Designing a nanobody against an archaeal SUI1 homolog

The target is the protein translation factor SUI1 homolog from Archaea.

Target sequence: MKDDDICPTCSFPKELCICDSLSADEQQILIYNSRRKWGRVVTVISFVGNFEVNLKNILTKAKKKCASGGTVRNNEVELQGDHRFKMKKFLIDLGFPEENILIQA

Starting nanobody, numbered sequentially along the chain: EVQLVESGGGQVETGGSLRLSCQASGSVSSIKIMAWFRQRPGKEREFVATIIVESGASTYGSSVKGRFTISRDNAKSTVYLQMNSLKPEDTAVYYCYAEDRGGNSWGQGTQVTVSS

Predicted starting complex, target first:
Amino acid sequence: MKDDDICPTCSFPKELCICDSLSADEQQILIYNSRRKWGRVVTVISFVGNFEVNLKNILTKAKKKCASGGTVRNNEVELQGDHRFKMKKFLIDLGFPEENILIQA
Amino acid sequence: EVQLVESGGGQVETGGSLRLSCQASGSVSSIKIMAWFRQRPGKEREFVATIIVESGASTYGSSVKGRFTISRDNAKSTVYLQMNSLKPEDTAVYYCYAEDRGGNSWGQGTQVTVSS
């Protein structure tokens, strides 16, 4: 295990560290609702063009924050329910610039 | 499988305009997001603009906001990048990008050169 290759703040490999590169001004994040069966709604968070982020770590923290189920698919995190605004604040607290986060209906 | 083909690149003077096109083909019904990225000489590939296919909502990188506009033709599975007020620092290879059913697709890129 390459402990010296892991960022101590975000727990990603240093080459893929989200502390600087994902909190940098070039990461676009889209948050929107998707309708499912039986009138259910999920919140989708898409990290556009970035498949190197450890989205399972983000999902774990997001599920705790929202007290809901969720999953990772490709470059997306999905959470059961409508958590769009809570998730925007959550991402800002993780260090993503607010101007890079778009909420859509 | 989605295939992306860019067009519309070329040489233009500072202050000029170009319109890039990206035609998607193949399994286009699964595309959720289309975007433009660019790679300037000696730099890493960087985000330029996105559009959410279903809603038409769009966002832009800070260096192009107010000058570039992304749009989509629903009938043709085509996305456009209108680039106005071009600067020499906009010189780059521009790549079309799509997120589809199980992953992503990239075009081969089109060169844009802005002369002073």

All structures and binding effects described here are predicted by computation, and none has been measured.

Q: Binder Asp100, in CDR3, only grazes target Asn74. What does D100S do?

A: Predicted affinity increases, and this variant becomes the parent for the next step. Ser100 forms a backbone hydrogen bond with Asn74, perhaps because the loop settles closer without the charged side chain.

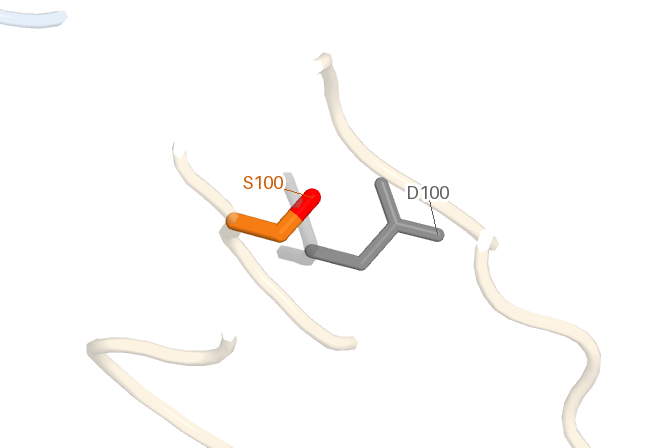
D100S, with the old side chain gray and the new one orange; target residues, blue in close-ups, are too distant to appear here. Dashes in these pictures mark polar contacts in a single prediction; the discussion ignores those that don't recur across predictions.

Q: Binder Ile52 rests against target Leu30, Tyr32 and Gln104, while Ser100 bonds to target Asn74. What follows from I52L with S100G?

A: The variant ranks far worse, so the parent stays. No reliable binding arrangement emerges. Leucine's different branching may fit poorly, or glycine may loosen the loop.

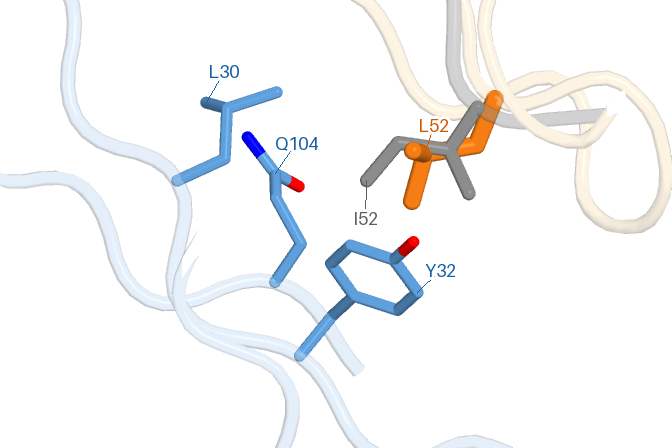
I52L overlaid on the parent's pose, with target Leu30, Tyr32 and Gln104.

Q: Binder Ile33 contacts target Tyr32, and Gly102 brushes target Asn74. How do I33F and G102Q fare?

A: Predicted binding is much weaker, and both are dropped. The nanobody cannot be placed with confidence; one possibility is that phenylalanine crowds the target's strands.

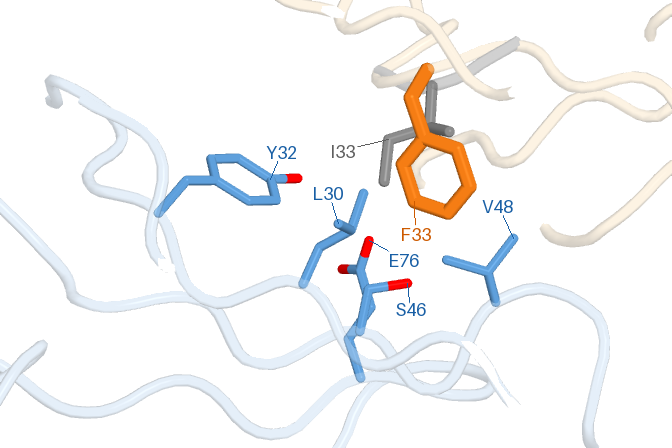
I33F overlaid on the parent's pose, near target Leu30, Tyr32 and Val48.

Q: Binder Ala57 lies against target Gln104, and Gly103 skims target Asn74. What about A57G with G103L?

A: This pair ranks worse and is set aside. Its placement is uncertain. Losing alanine's methyl contact could matter, as could burdening a loop glycine with a side chain.

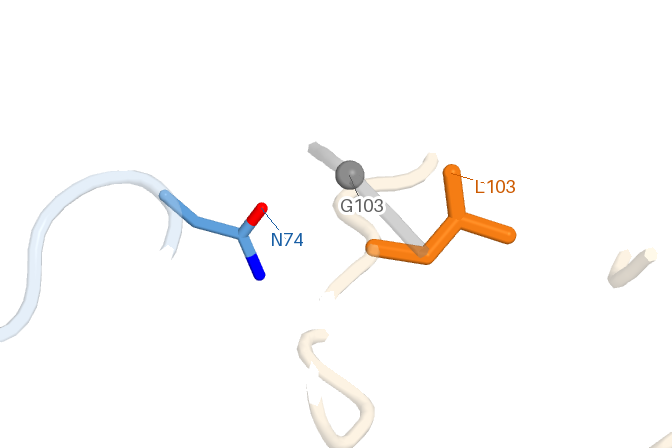
G103L beside target Asn74.

Q: Binder Thr50 touches target Val48. What happens when T50I accompanies G103L, at the glycine near target Asn74?

A: Predicted affinity decreases sharply, and the parent stands. There is no dependable model of the complex. The steeper fall than in the previous step suggests that isoleucine is too bulky at 50, though neither substitution is tested alone.

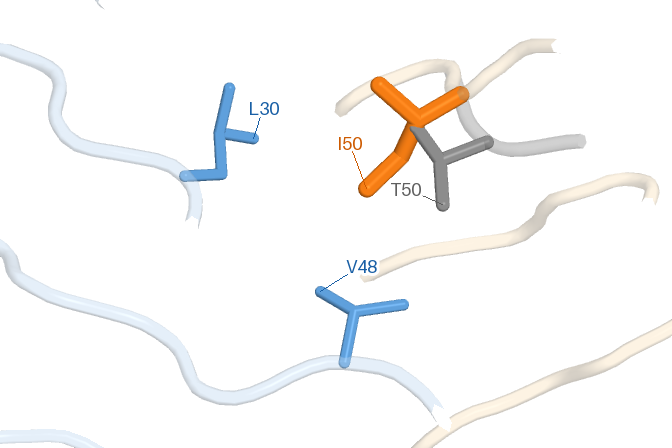
T50I with target Leu30 and Val48.

Q: Binder Glu54 hydrogen-bonds to target Ser34 and the Arg35 backbone, while binder Asn104 leans on target Phe51. What do E54D and N104Y bring?

A: They rank far worse and are discarded, with the binding geometry unresolved. Aspartate may be too short to reach glutamate's partners, or tyrosine too large for its site.

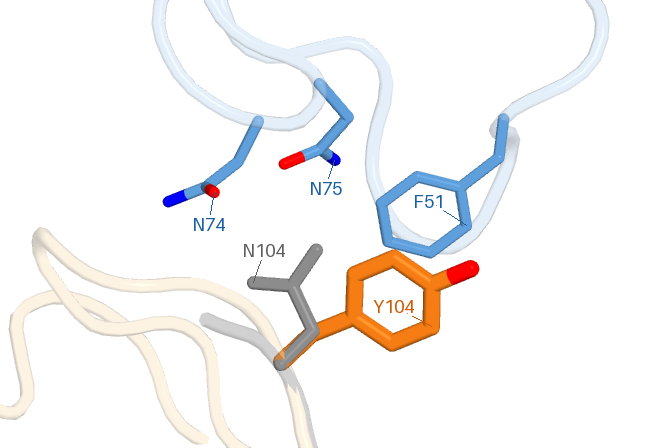
N104Y overlaid on the parent's pose, with target Phe51, Asn74 and Asn75.

Q: Binder Arg101 lies against the like-charged target Arg73 and bonds through its backbone to target Asn74. What if R101Y joins E54K, which replaces the partner of target Ser34 and Arg35?

A: Much weaker binding is predicted, so neither is kept. The new contacts are unclear. Lysine cannot accept hydrogen bonds as glutamate does, which may outweigh any relief of repulsion at 101.

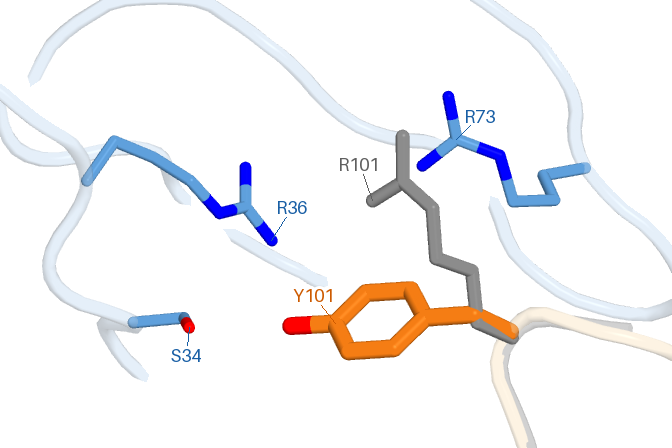
R101Y overlaid on the parent's pose, with target Ser34, Arg36 and Arg73.

Q: Binder Glu99 hydrogen-bonds to target Ser46, Asn75 and the Gly49 backbone, but sits near the target's negative Glu76. Binder Thr50 meets target Val48. How does T50S with E99Y do?

A: It ranks far worse, leaving the parent in place. No trustworthy complex results. Tyrosine may overfill this polar site, and serine lacks a methyl group that may help against Val48.

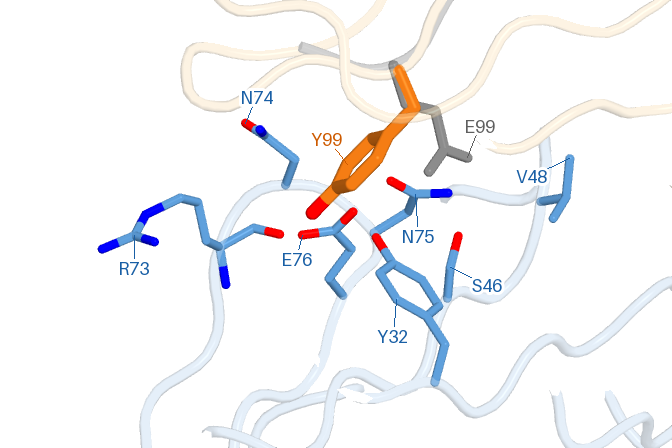
E99Y overlaid on the parent's pose, near target Ser46, Asn75 and Glu76.

Q: Binder Lys32 forms salt bridges with target Glu76 and Glu78, close to the target's positive Arg73. Binder Glu99 still makes its hydrogen bonds beside Glu76. What comes of K32S with E99N?

A: Predicted binding is stronger, giving a new parent. Ser32 hydrogen-bonds to Glu76, while Asn99 makes only light contacts. Binder Trp106 gains contact with target Asn50, and binder Asn104 leaves target Phe51. Easing like-charge repulsion plausibly repays the lost bonds, though the credit cannot be divided.

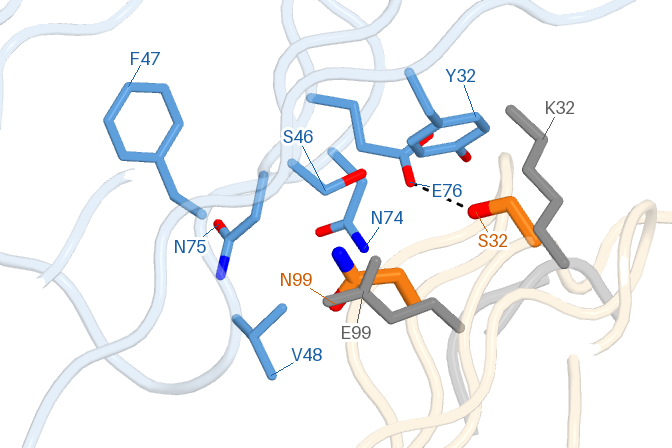
E99N and K32S near target Ser46, Asn74, Asn75 and Glu76.

Q: Binder Ser58 scarcely reaches target Gln104, and Ser100 has its backbone bond to target Asn74. What is the effect of S58L with S100F?

A: Predicted affinity decreases greatly, and the pair is dropped. With no reliable placement, contacts cannot explain the loss, although both substitutions put hydrophobic bulk where a small polar residue was.

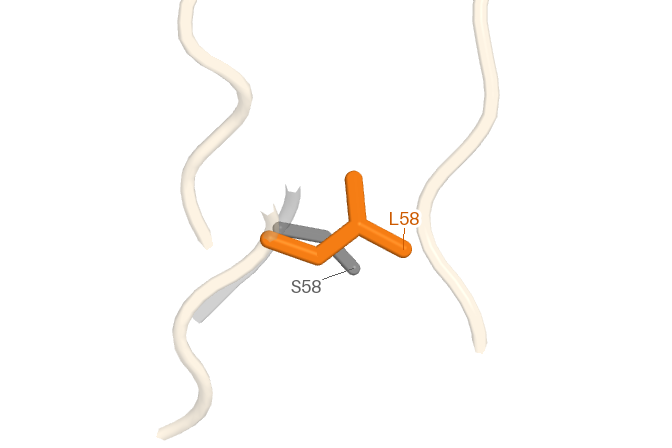
S58L overlaid on the parent's pose, with no target residue near enough to draw.

Q: Binder Ile52 covers target Leu30, Tyr32 and Gln104, and binder Arg101 contacts target Arg73. Where do I52A and R101I lead?

A: The design ranks far worse and is not retained. Its position on the target is uncertain. Alanine probably leaves a gap over the hydrophobic patch, though Ile101 may contribute.

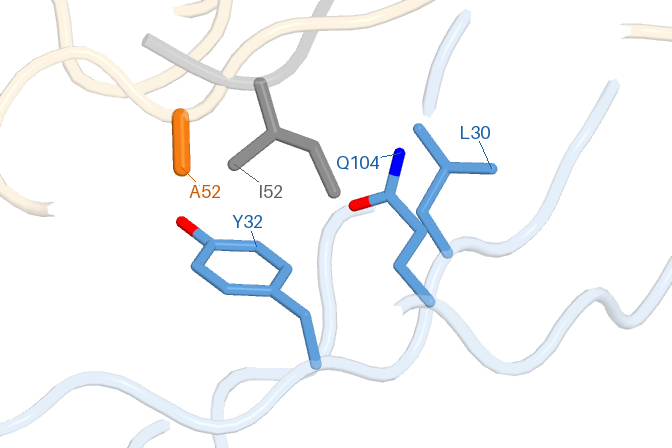
I52A with target Leu30, Tyr32 and Gln104.

Q: Binder Thr59 touches target Leu102 and hydrogen-bonds to target Gln104; binder Gly103 grazes target Asn74. What do T59P and G103K do?

A: Predicted binding is far weaker, so the parent continues. No clear binding mode appears. Proline may distort the strand following CDR2, or lysine may suit the CDR3 loop poorly.

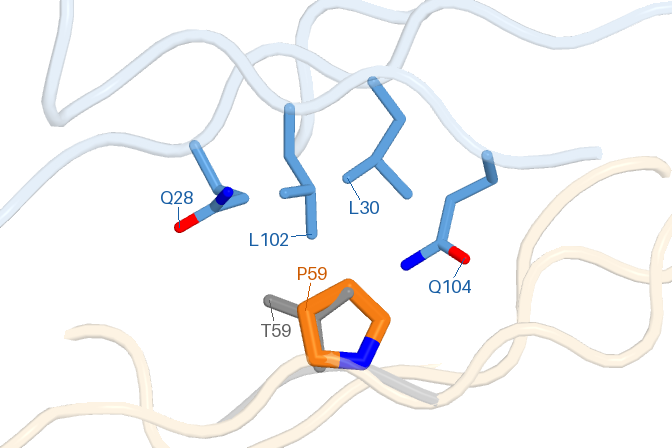
T59P overlaid on the parent's pose, with target Gln28, Leu30, Leu102 and Gln104.

Q: Binder Ser32 bonds to target Glu76, while binder Asn99 lightly contacts target Ser46, Phe47 and Asn74 through Glu76. What about S32N with N99Q?

A: Predicted affinity is essentially unchanged, and the parent is kept. Asn32 preserves the Glu76 bond, and Gln99 hydrogen-bonds to Ser46 and Glu76. Both sites seem to tolerate neutral amides, but the added bonds bring no evident gain.

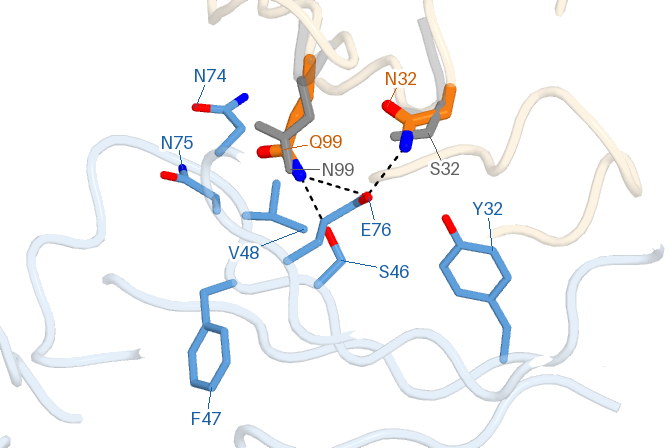
N99Q and S32N near target Ser46, Asn75 and Glu76.

Q: Binder Ile33 sits against target Tyr32 and Val48, and binder Thr59 engages target Leu102 and Gln104. How do I33V and T59N fare?

A: The variant ranks better and becomes the parent. Val33 now meets target Leu30, while Asn59 keeps the Leu102 contact without the Gln104 hydrogen bond. Binder Asn104 gains a bond to the target's Gly49 backbone. The smaller valine may let the surfaces settle together, but its effect is not isolated.

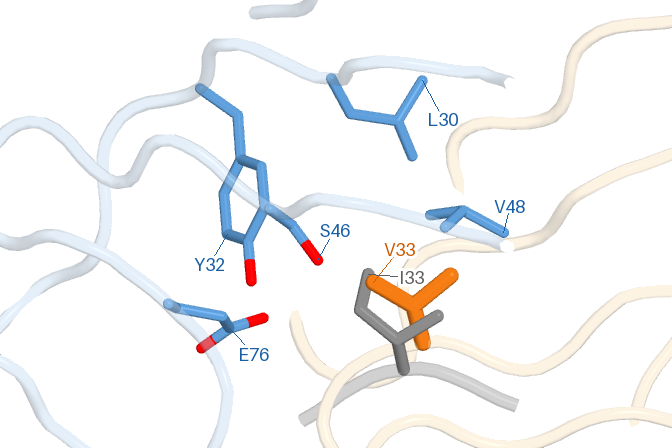
I33V near target Leu30, Tyr32 and Val48.

Q: Binder Ile52 still contacts target Leu30, Tyr32 and Gln104, while binder Arg101 now just brushes target Asn74. What follows from I52F with R101P?

A: Predicted affinity decreases steeply, and neither carries forward. The complex is poorly defined. The aromatic ring may not fit isoleucine's space, or proline may bend CDR3 unfavorably.

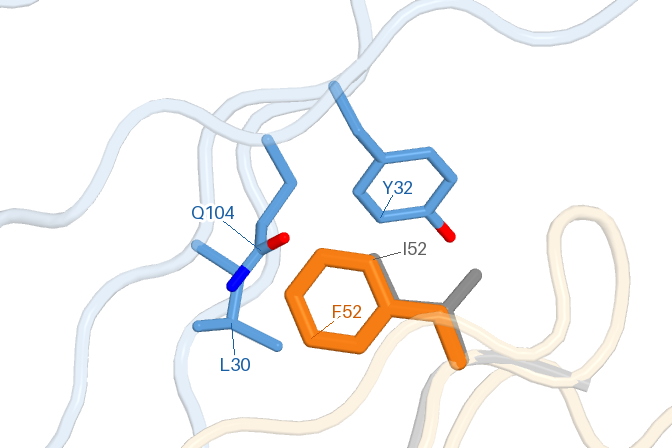
I52F overlaid on the parent's pose, with target Leu30, Tyr32 and Gln104.

Q: Binder Ala57 now makes only glancing contact with target Gln104. What does A57T do?

A: It ranks about the same, so alanine stays. Thr57 sits more fully against Gln104, but binder Asn104 loses its bond to the target's Gly49 backbone. The two effects may cancel.

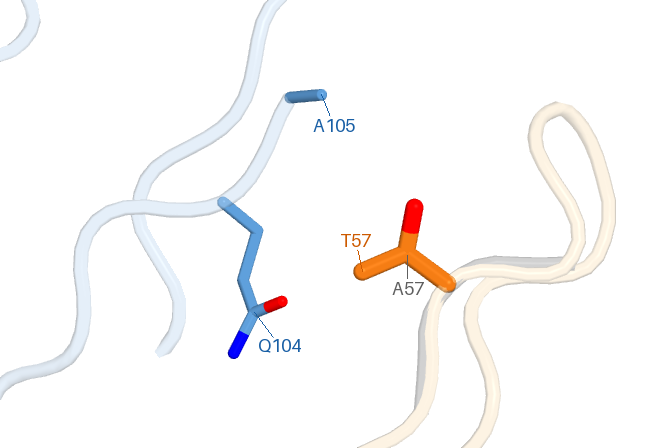
A57T with target Gln104 and Ala105.

Q: Binder Thr50 now rests on target Leu30, and binder Asn99 skims target Ser46 and Glu76. How does T50Q with N99S turn out?

A: Far weaker binding is predicted, and the parent remains. Contacts cannot be assigned reliably. Glutamine may be too long and polar for the hydrophobic patch, or serine too short at 99.

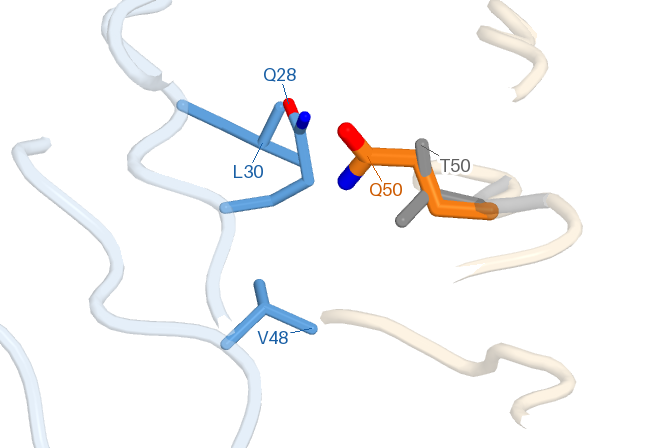
T50Q overlaid on the parent's pose, with target Gln28, Leu30 and Val48.

Q: Binder Ser100 now only grazes target Asn74 and Asn75, and binder Arg101 brushes Asn74. What comes of S100P with R101K?

A: Predicted affinity increases, making this the parent. Pro100 restores the backbone bond to Asn74, while Lys101 lightly touches target Arg73 and Asn74. New hydrogen bonds link the binder's Ser30 backbone to Arg73, its Asn99 backbone to Asn74 and its Tyr97 to Asn75. Tyr97 loses a bond to the target's Phe47 backbone, and binder Glu46 stops packing against target Asp25. Proline may hold CDR3 in a suitable shape, though lysine could share the credit.

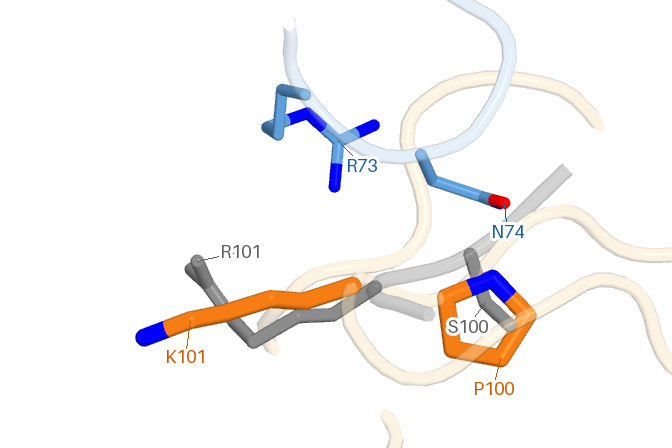
S100P and R101K with target Arg73 and Asn74.

Q: Binder Val33 lies against target Leu30 and Val48, and binder Ala57 just reaches target Gln104. What do V33M and A57H bring?

A: The pair ranks far worse and is discarded. No dependable arrangement is found. Both side chains grow, and crowding at 33 would agree with the earlier phenylalanine and valine results.

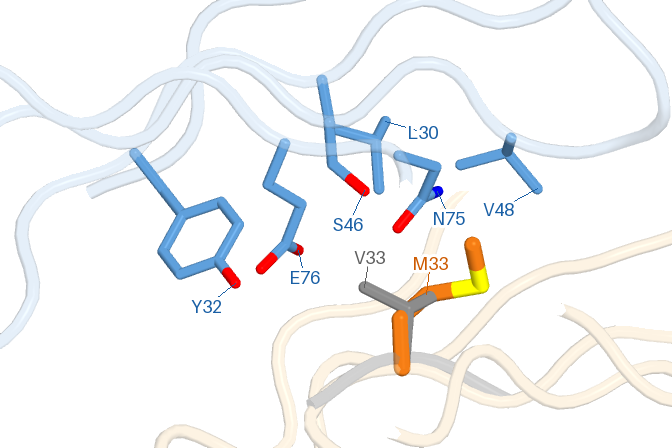
V33M overlaid on the parent's pose, near target Leu30, Tyr32 and Val48.

The best design carries K32S, I33V, T59N, E99N, D100P (by way of serine) and R101K. It ranks far better than the start, and its interface is predicted with confidence.

Final sequence: EVQLVESGGGQVETGGSLRLSCQASGSVSSISVMAWFRQRPGKEREFVATIIVESGASNYGSSVKGRFTISRDNAKSTVYLQMNSLKPEDTAVYYCYANPKGGNSWGQGTQVTVSS

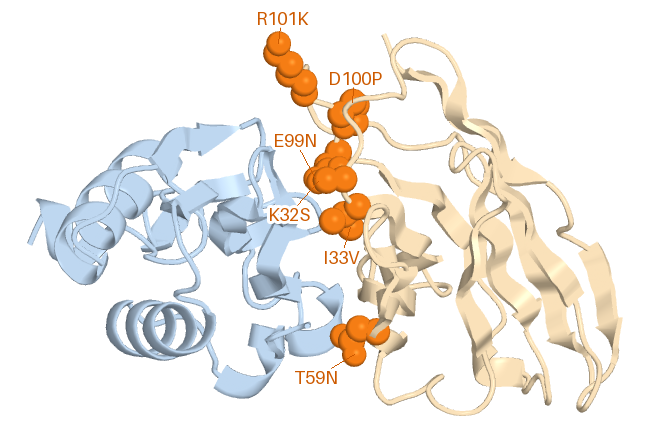
The whole final complex, with the target pale blue, the binder pale orange and side chains that differ from the start as orange spheres.

The predictions favor compact, beta-branched side chains over the target's Leu30, Tyr32 and Val48, supplied by binder Val33, Thr50 and Ile52. Around this patch, binder Glu54 bonds to target Ser34 and Arg35, and binder Asn59 meets target Gln28 and Leu102. The binder's aromatic Phe37, Tyr97 and Trp106 cover target Val48 through Asn50, binder Asn104 bonds to target Gly49 and Asn74, and binder Phe47 pairs backbones with target Asp25.

Along target Arg73 through Glu76, the predictions favor neutral hydrogen-bonding residues: serine or asparagine at binder position 32, and asparagine or glutamine at 99. Proline at 100, tested together with lysine at 101, presents the backbone to target Asn74.

They argue against like charges facing target Arg73 and Glu76, added bulk at binder position 33, and replacing binder Thr50, Ile52, Glu54 or Gly103. Each of these cautions rests on paired substitutions, so the part played by any single residue remains an inference.